# Nanobody mutants against Microbacterium glutaminase

The target is glutaminase from Microbacterium: MEDLPTLLRETRERLAAVPRARLGEVRGPGRIRRLFGGRPVIAPADKVWHLGVLLVGEADVWATGTVLRAEREVIRGYSAESQRERAVIRGMAFRGGFATGETFHVEWSPIDVERITSGGSSGPVTWDGERLMLRWSPAGFLTPLADYLDERIRLAQG

Starting nanobody, numbered sequentially along its chain: EVQLVESGGGLVQPGRSLTLSCAASGFTLDIYYMGWYRQAPGKQRELVAAILFIFTGTADSVKGRFTISRDNAKNSIYLQMNSLRPEDTALYYCARFGIDDIENPEIYWGQGTQVTVSS

This is the structural model for those sequences.
């Protein structure tokens, strides 16, 4: 039976020289800053390697959500509400400390390593017998997790 | 600009085989989630097979009969269709998805190639 903590440790070791991106976390102004009219931002949080449907941090792992680039918000006549919403989110990240053009991740979901280790599923990770599998497509196609990680690590190393 | 050009469709008898090709230009397809979709008259477009790197998947309705593959040197993907049935009659599309936004991928479609399976 495969061991998820072992696969993750090996993954982190192989990626040690690869630059990481950051999770973005919505942070409101503190009590004092709220009193002075502070606005919420998206601040840099955990450092992660982006491996397709997985975000691998130093100690934790998440399912990938939305990936965006930080950018100063510009008031424009957007043709679609979704474009306006994304511009606001990018601006929140800029105000939160991301550099212009820096990739950040939002709407990520934690993966419960303990649940998986106990034979359960979490996010895109599940079991087929004693083998860890990964759902890599919206259609639900599965592949062995070890093979997915190996391919994504190889791509990340260049 | 991204372009996907399908070919290889035609009229075939049940039980026969066809190979569809999709030539991509404007990008190198080796890192993209690519797929074959089909749409029969009066039905919704449905995914038939998908490929990402060495990983492949096939819809249950065609499992064991259809195989997707990729040739990076020709910047193309293929759909090998064996044991064709009349219900496989459809317009077949090549598609590329963006890898940066799995929940809301940008989809680029080809124009499609017709496959007709009848006696």
């Amino acid at each position: 039976m495969e061991d998820l903590p072992t696969l993750l440790r090996e993954t982190r070791e192989r990626l040690a020289a690869v630059p990481r991106a950051r999770l973005g976390e919505v942070r409101g102004p503190g009590r004092i800053r709220r009193l002075f009219g502070g606005r919420p931002v998206i601040a840099p949080a955990d450092k992660v390697w982006h491996l397709g449907v997985l975000l691998v941090g130093e100690a934790d792992v998440w399912a990938t959500g939305t990936v965006l680039r930080a950018e100063r918000e510009v008031i424009r006549g957007y043709s679609a509400e979704s474009q306006r919403e994304r511009a606001v989110i990018r601006g929140m990240a800029f105000r939160g400390g991301f550099a212009t053009g820096e990739t950040f991740h939002v709407e990520w979901s934690p993966i419960d390593v303990e649940r998986i280790t106990s034979g359960g599923s979490s996010g895109p990770v599940t079991w087929d017998g004693e083998r860890l599998m990964l759902r890599w497509s919206p259609a639900g196609f599965l592949t062995p997790l070890a093979d997915y990680l190996d391919e994504r690590i190889r791509l990340a190393q260049g | 600009e991204v372009q996907l050009v399908e070919s290889g469709g035609g009229l075939v008898q049940p039980g026969r085989s066809l190979t569809l090709s999709c030539a991509a230009s404007g990008f190198t397809l080796d890192i993209y989630y690519m797929g074959w979709y089909r749409q029969a008259p009066g039905k919704q477009r449905e995914l038939v097979a998908a490929i990402l790197f060495i990983f492949t998947g096939t819809a249950d309705s065609v499992k064991g009969r259809f195989t997707i593959s990729r040739d990076n040197a020709k910047n193309s993907i293929y759909l090998q269709m064996n044991s064709l049935r009349p219900e496989d009659t459809a317009l077949y599309y090549c598609a590329r998805f963006g890898i940066d936004d799995i929940e809301n991928p940008e989809i680029y479609w080809g124009q499609g190639t017709q496959v007709t399976v009848s006696s």

Every structure and binding effect described here is a computer prediction rather than a measurement.

## Mutant 1

Problem: Relative to the starting nanobody, would tyrosine in place of Thr58 be expected to raise or lower binding?

Solution: Raise it, most likely. The start has no reliable binding position, whereas the mutant settles with Tyr58, in CDR2, just brushing target Phe141. So light a contact hardly explains the gain. This mutant becomes the parent, the best design so far and the basis for further mutations.

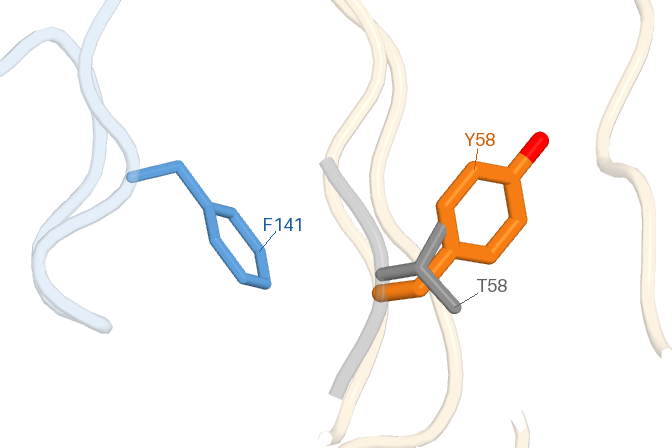
Tyrosine (orange) in place of Thr58 (gray), with target Phe141 (blue). In every panel, a dashed line is a polar contact in that particular model; the text counts only contacts that most of the models share.

## Mutant 2

Problem: Are lysine in place of Ile102 and aspartate in place of Pro105 expected to increase affinity?

Solution: No; a large decrease is expected, so the parent stays. Neither CDR3 residue touches the target consistently in the parent, and the mutant cannot be placed reliably. Adding charges or losing proline's rigidity may disturb the loop.

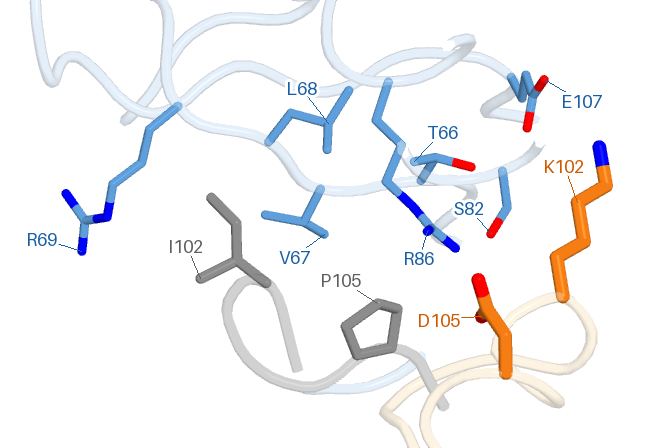
Lysine and aspartate in place of Ile102 and Pro105, superimposed near target Thr66, Arg69 and Arg86.

## Mutant 3

Problem: How would phenylalanine in place of Tyr33 change engagement with the target?

Solution: It greatly weakens predicted engagement and is dropped. Tyr33, in CDR1, rests against target Ser137 and Pro138 and hydrogen-bonds to the serine. Phenylalanine lacks the hydroxyl, which may be why no clear binding mode emerges here.

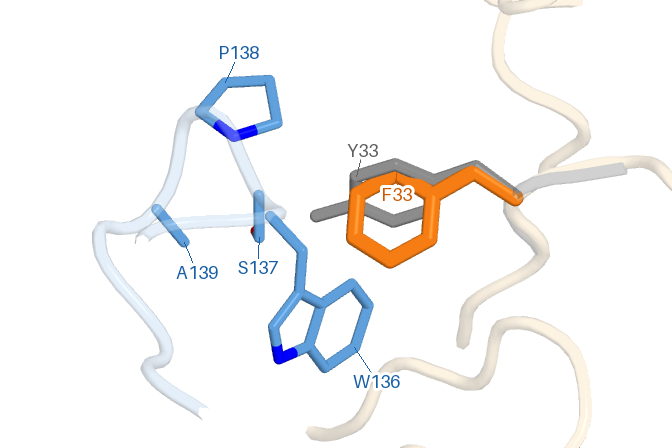
Phenylalanine in place of Tyr33, superimposed near target Ser137 and Pro138.

## Mutant 4

Problem: Are histidine in place of Phe55 and proline in place of Ile102 bad news for binding?

Solution: Yes, the prediction is very bad news, and neither is kept. Phe55, in CDR2, nestles among target Trp136, Thr143, Asp147, Tyr148 and Glu151, while binder Ile102 has no regular partner. The mutant's placement is uncertain. Polar histidine may suit the aromatic patch poorly, or proline may distort CDR3.

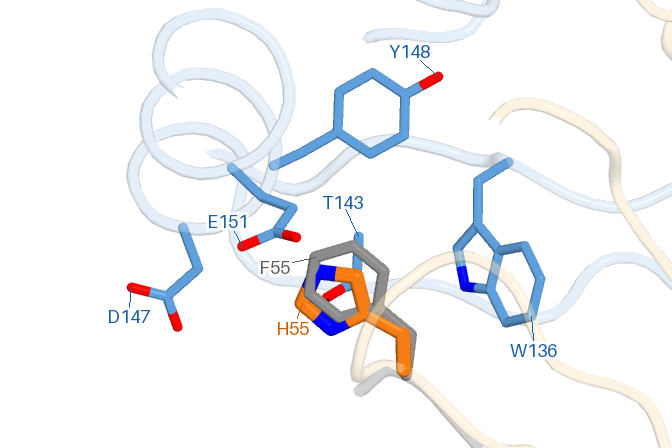
Histidine in place of Phe55, with target Trp136, Asp147 and Tyr148.

## Mutant 5

Problem: Could you tell me whether phenylalanine in place of Ile51 and tryptophan in place of Ala59 improve affinity?

Solution: No, predicted affinity drops sharply, and the parent stands. In CDR2, Ile51 only grazes target Trp136 and Ala59 makes no lasting contact. The mutant has no dependable fit, perhaps because the added bulk disrupts the loop's own packing.

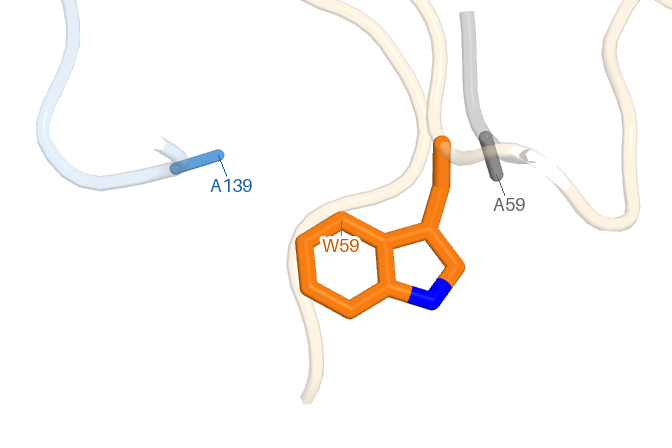
Tryptophan in place of Ala59, with target Ala139.

## Mutant 6

Problem: Relative to the parent, would tryptophan in place of Phe53 and threonine in place of Ile102 raise or lower binding?

Solution: They are predicted to lower it greatly and are discarded. Phe53, in CDR2, lies against Arg152 and Leu155 on a target helix, while binder Ile102 lacks a stable contact. The mutant finds no convincing position. Tryptophan may be too large, though its effect cannot be separated from threonine's.

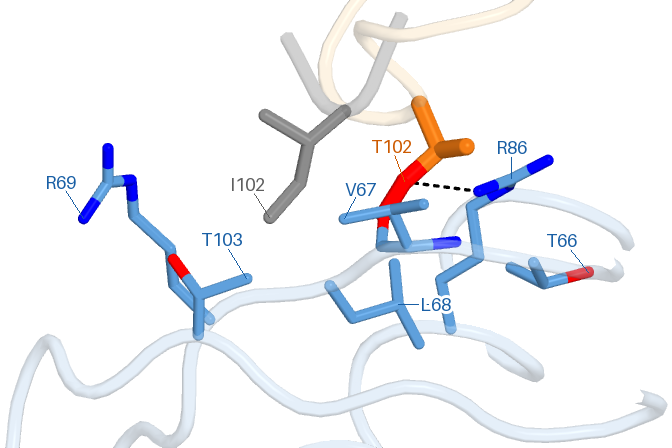
Threonine in place of Ile102, with target Thr66, Leu68 and Arg86.

## Mutant 7

Problem: Are asparagines in place of both Ile99 and Asp101 expected to increase affinity?

Solution: Yes, a large increase is expected, and this mutant becomes the parent. Neither original CDR3 residue holds a contact. Asn99 still makes none, but Asn101 meets target Gly65, and binder Glu103 gains a salt bridge to target Arg135. Shedding a hydrophobic side chain and a negative charge may let the loop settle differently, but neither mutation can be credited alone.

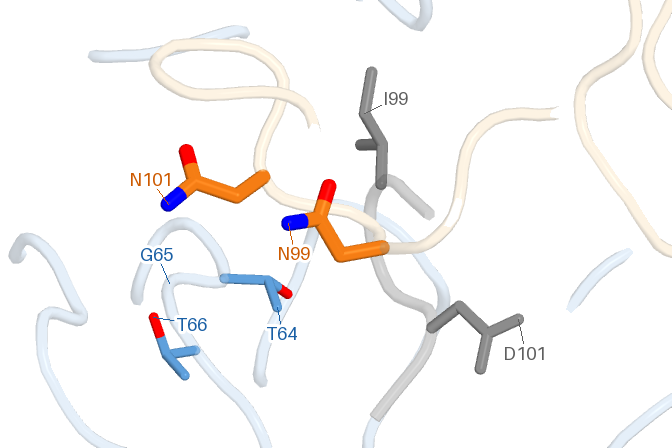
Asparagines in place of Ile99 and Asp101, superimposed near target Thr64, Gly65 and Thr66.

## Mutant 8

Problem: How would phenylalanine in place of Leu52 change engagement?

Solution: Modelled engagement weakens sharply, so leucine stays. Leu52, in CDR2, leans on target Trp136. Phenylalanine also reaches target Tyr148, but target Arg152 loses both its packing with binder Phe53 and its salt bridge to binder Asp100. The larger ring seems to displace useful neighbors.

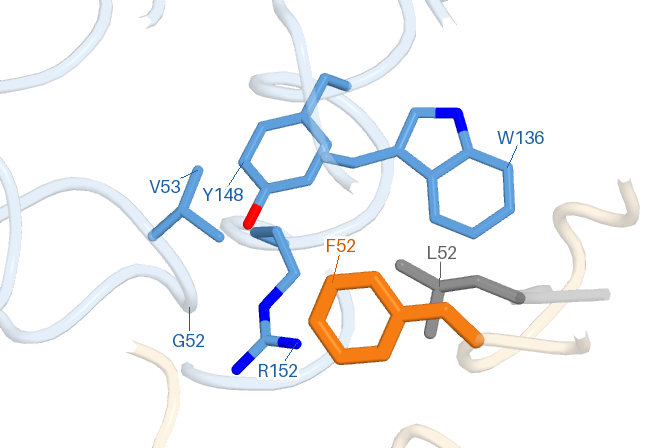
Phenylalanine in place of Leu52, with target Trp136, Tyr148 and Arg152.

## Mutant 9

Problem: May I ask whether leucine in place of Asp100 and phenylalanine in place of Ile102 are bad news for binding?

Solution: Yes, computed binding is far worse, and both are dropped. Asp100 hydrogen-bonds to target His50 and pairs with target Arg152. Leucine can do neither, though its backbone bonds to target Gly65. Ile102 now lies along target Arg135, Ser137 and Pro138, and phenylalanine trades the arginine for target Trp136. Binder Ile31, Phe55 and Asn101 also lose contacts, while Ile54 gains one. The missing carboxylate is a plausible cause, but is not isolated.

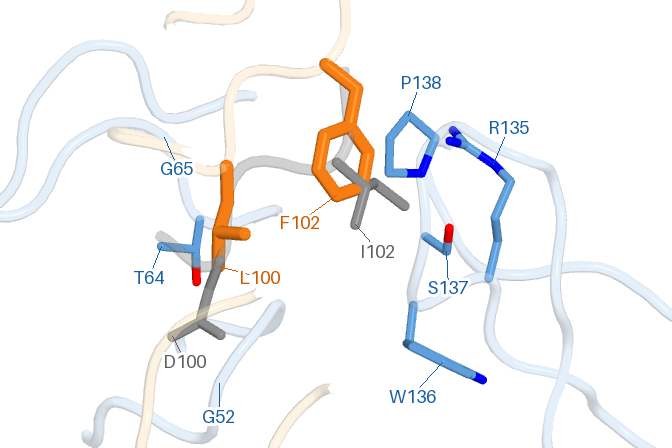
Leucine and phenylalanine in place of Asp100 and Ile102, with target Thr64, Gly65 and Trp136.

## Mutant 10

Problem: Do arginine in place of Asp30 and proline in place of Ile31 improve affinity?

Solution: Yes, predicted affinity improves, making this the new parent. In CDR1, Asp30 has no steady partner, whereas Arg30 forms a salt bridge with target Glu151. Pro31 exchanges isoleucine's contact with target Leu155 for a backbone hydrogen bond to target Arg152. Complementary charge, a stiffer loop or both may help.

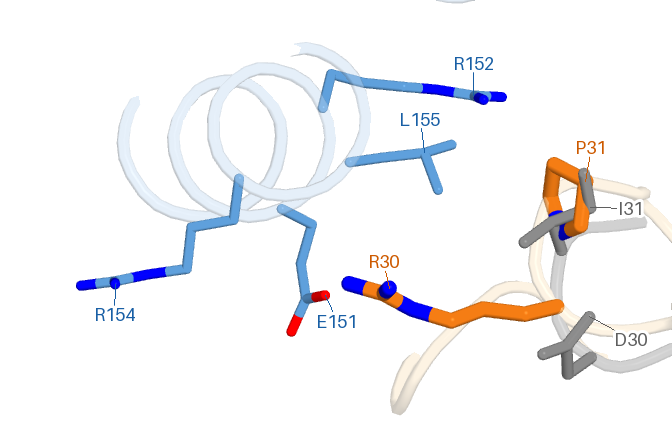
Arginine and proline in place of Asp30 and Ile31, with target Glu151, Arg152 and Leu155.

## Mutant 11

Problem: Would tyrosine in place of Phe55 and valine in place of Ile102 be expected to raise or lower the parent's binding?

Solution: Lower it greatly, most likely, so neither is kept. Tyr55 hydrogen-bonds to target Asp147 but loses phenylalanine's packing against target Trp136, Tyr148 and Glu151. Val102 swaps target Pro138 for Val53 and Trp136, and binder Leu52 reaches target Tyr148. The hydroxyl may pull the ring from its seat, although valine could share the blame.

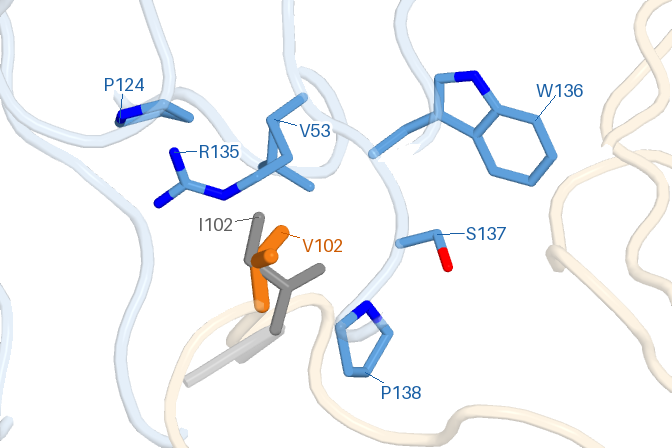
Valine in place of Ile102, with target Val53, Arg135 and Trp136.

## Mutant 12

Problem: Is threonine in place of Tyr33 expected to increase affinity?

Solution: No; little change is expected, and the parent stays. Thr33 still touches target Trp136 but loses Ser137 and Pro138, including the hydrogen bond. Binder Arg30 leaves target Glu151 for Leu155. The hydrogen bond thus appears dispensable in this parent, and the contacts do not explain why phenylalanine fares so much worse in the earlier one.

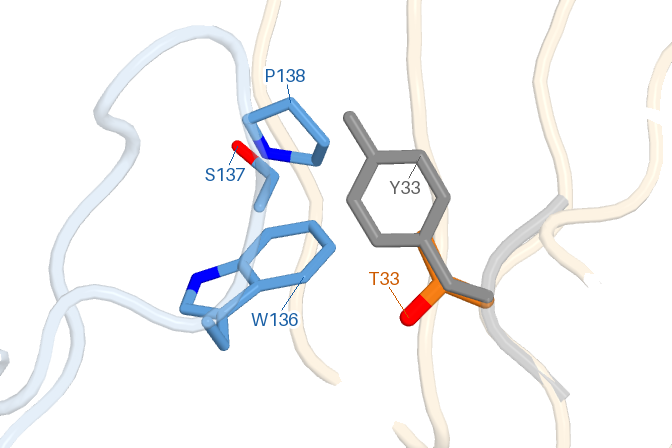
Threonine in place of Tyr33, with target Trp136, Ser137 and Pro138.

## Mutant 13

Problem: How would leucine in place of Ile102 and methionine in place of Glu106 change engagement?

Solution: They leave predicted engagement about the same and are not adopted. Leu102 keeps isoleucine's partners and adds target Val53, while Met106 gives up a salt bridge to target Arg86. Either both changes matter little or they offset each other.

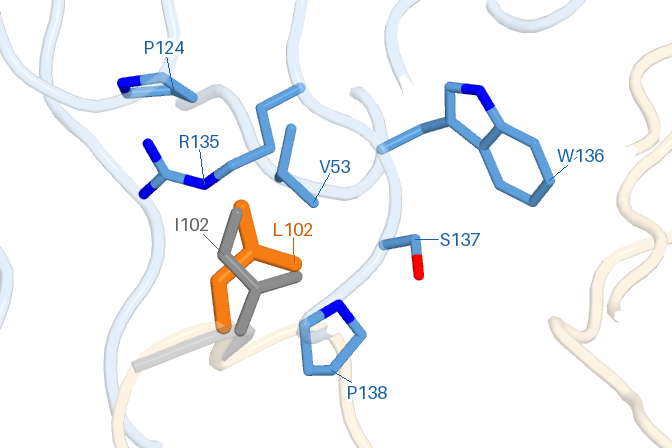
Leucine in place of Ile102, with target Val53, Arg135 and Pro138.

## Mutant 14

Problem: Are asparagine in place of Phe53 and valine in place of Gly57 bad news for binding?

Solution: Yes, a severe loss is predicted, and the parent stands. Phe53 covers target Glu151, Arg152 and Leu155, while Gly57, also in CDR2, skims target Trp136 and Phe141. The mutant has no trustworthy placement, perhaps through lost hydrophobic packing or crowding by valine.

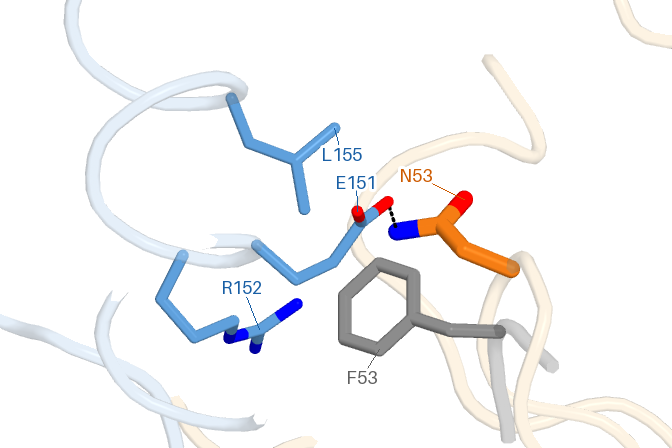
Asparagine in place of Phe53, with target Glu151, Arg152 and Leu155.

## Mutant 15

Problem: Could you tell me whether tyrosine in place of Ala50 improves affinity?

Solution: No, computed affinity falls steeply, so alanine stays. Its methyl group, in CDR2, tucks against target Trp136 and Phe141. The tyrosine mutant cannot be seated with confidence, suggesting there is no room for a ring.

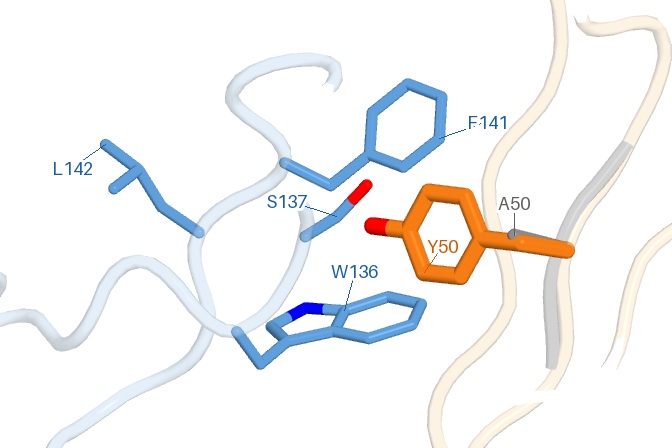
Tyrosine in place of Ala50, superimposed near target Trp136 and Phe141.

## Mutant 16

Problem: Relative to the parent, would leucine in place of Phe53 and histidine in place of Phe97 raise or lower binding?

Solution: Neither; predicted binding is about unchanged, and the parent stays. Of phenylalanine's partners, Leu53 retains only target Arg152, while His97, in CDR3, preserves the contact with target Pro138. Binder Arg30 and Pro31 lose their polar links to the helix, but Ile54 gains packing against target Glu151, perhaps compensating.

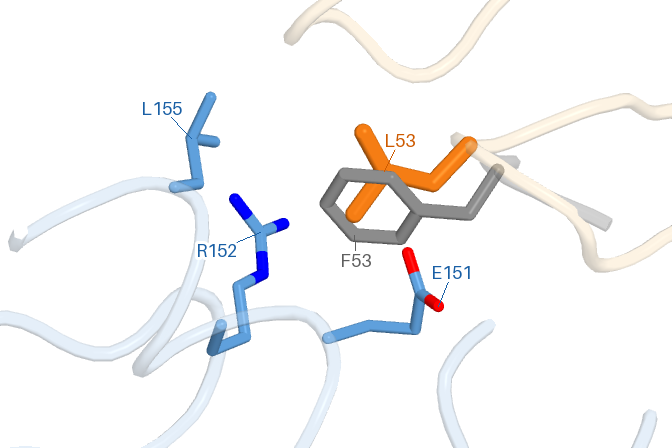
Leucine in place of Phe53, with target Glu151, Arg152 and Leu155.

## Mutant 17

Problem: Are leucine in place of Phe53 and serine in place of Gly57 expected to increase affinity?

Solution: No; a large decrease is expected, and neither is kept. The helix contacts shift as in mutant 16, while Ser57 presses on target Phe141, which glycine only skims. That comparison points to serine, perhaps through crowding or backbone strain, although mutant 16 also differs in carrying His97.

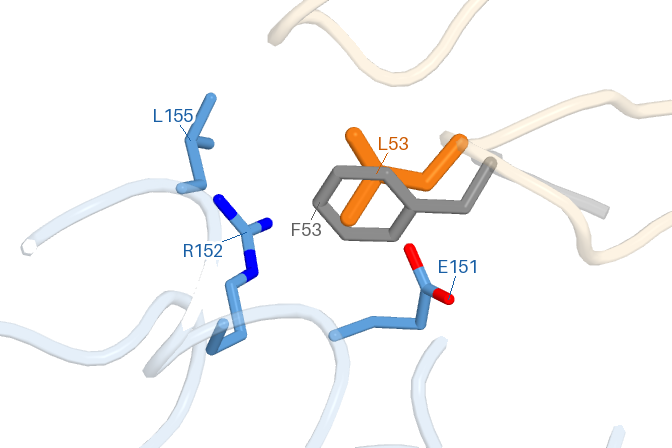
Leucine in place of Phe53, beside target Glu151, Arg152 and Leu155.

## What the target wants

Mutant 10 is the best overall, with far better predicted binding than the start: EVQLVESGGGLVQPGRSLTLSCAASGFTLRPYYMGWYRQAPGKQRELVAAILFIFTGYADSVKGRFTISRDNAKNSIYLQMNSLRPEDTALYYCARFGNDNIENPEIYWGQGTQVTVSS

It carries the mutations to Arg30, Pro31, Tyr58, Asn99 and Asn101.

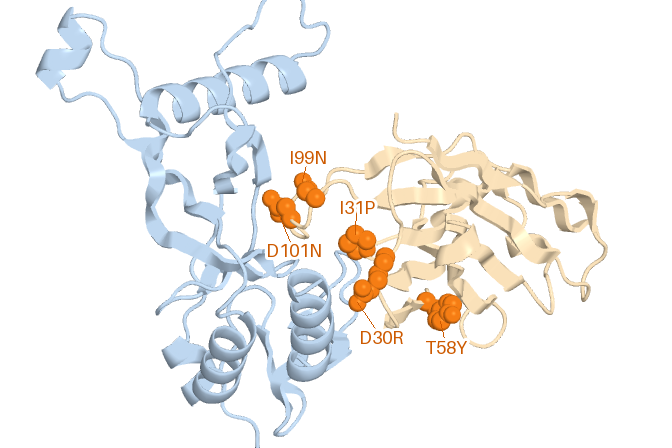
The final complex, with the target pale blue, the binder pale orange and mutated side chains as orange spheres.

The predictions favor a closely fitted hydrophobic CDR2 around target Trp136, Phe141 and Tyr148. On the binder, that means small Ala50, medium-sized Leu52, aromatic Phe55 and Tyr58, and probably glycine at 57. Binder position 53 suits a hydrophobic residue against the target helix, with the Arg30 and Pro31 pair nearby.

In CDR3, they favor Asp100 facing target His50 and Arg152, the two asparagines, Glu103 facing target Arg135, and isoleucine or possibly leucine at 102. They argue against extra bulk at binder positions 50 and 52, against phenylalanine at 33 and, less certainly, against polar rings at 55 or losing the charge at 100.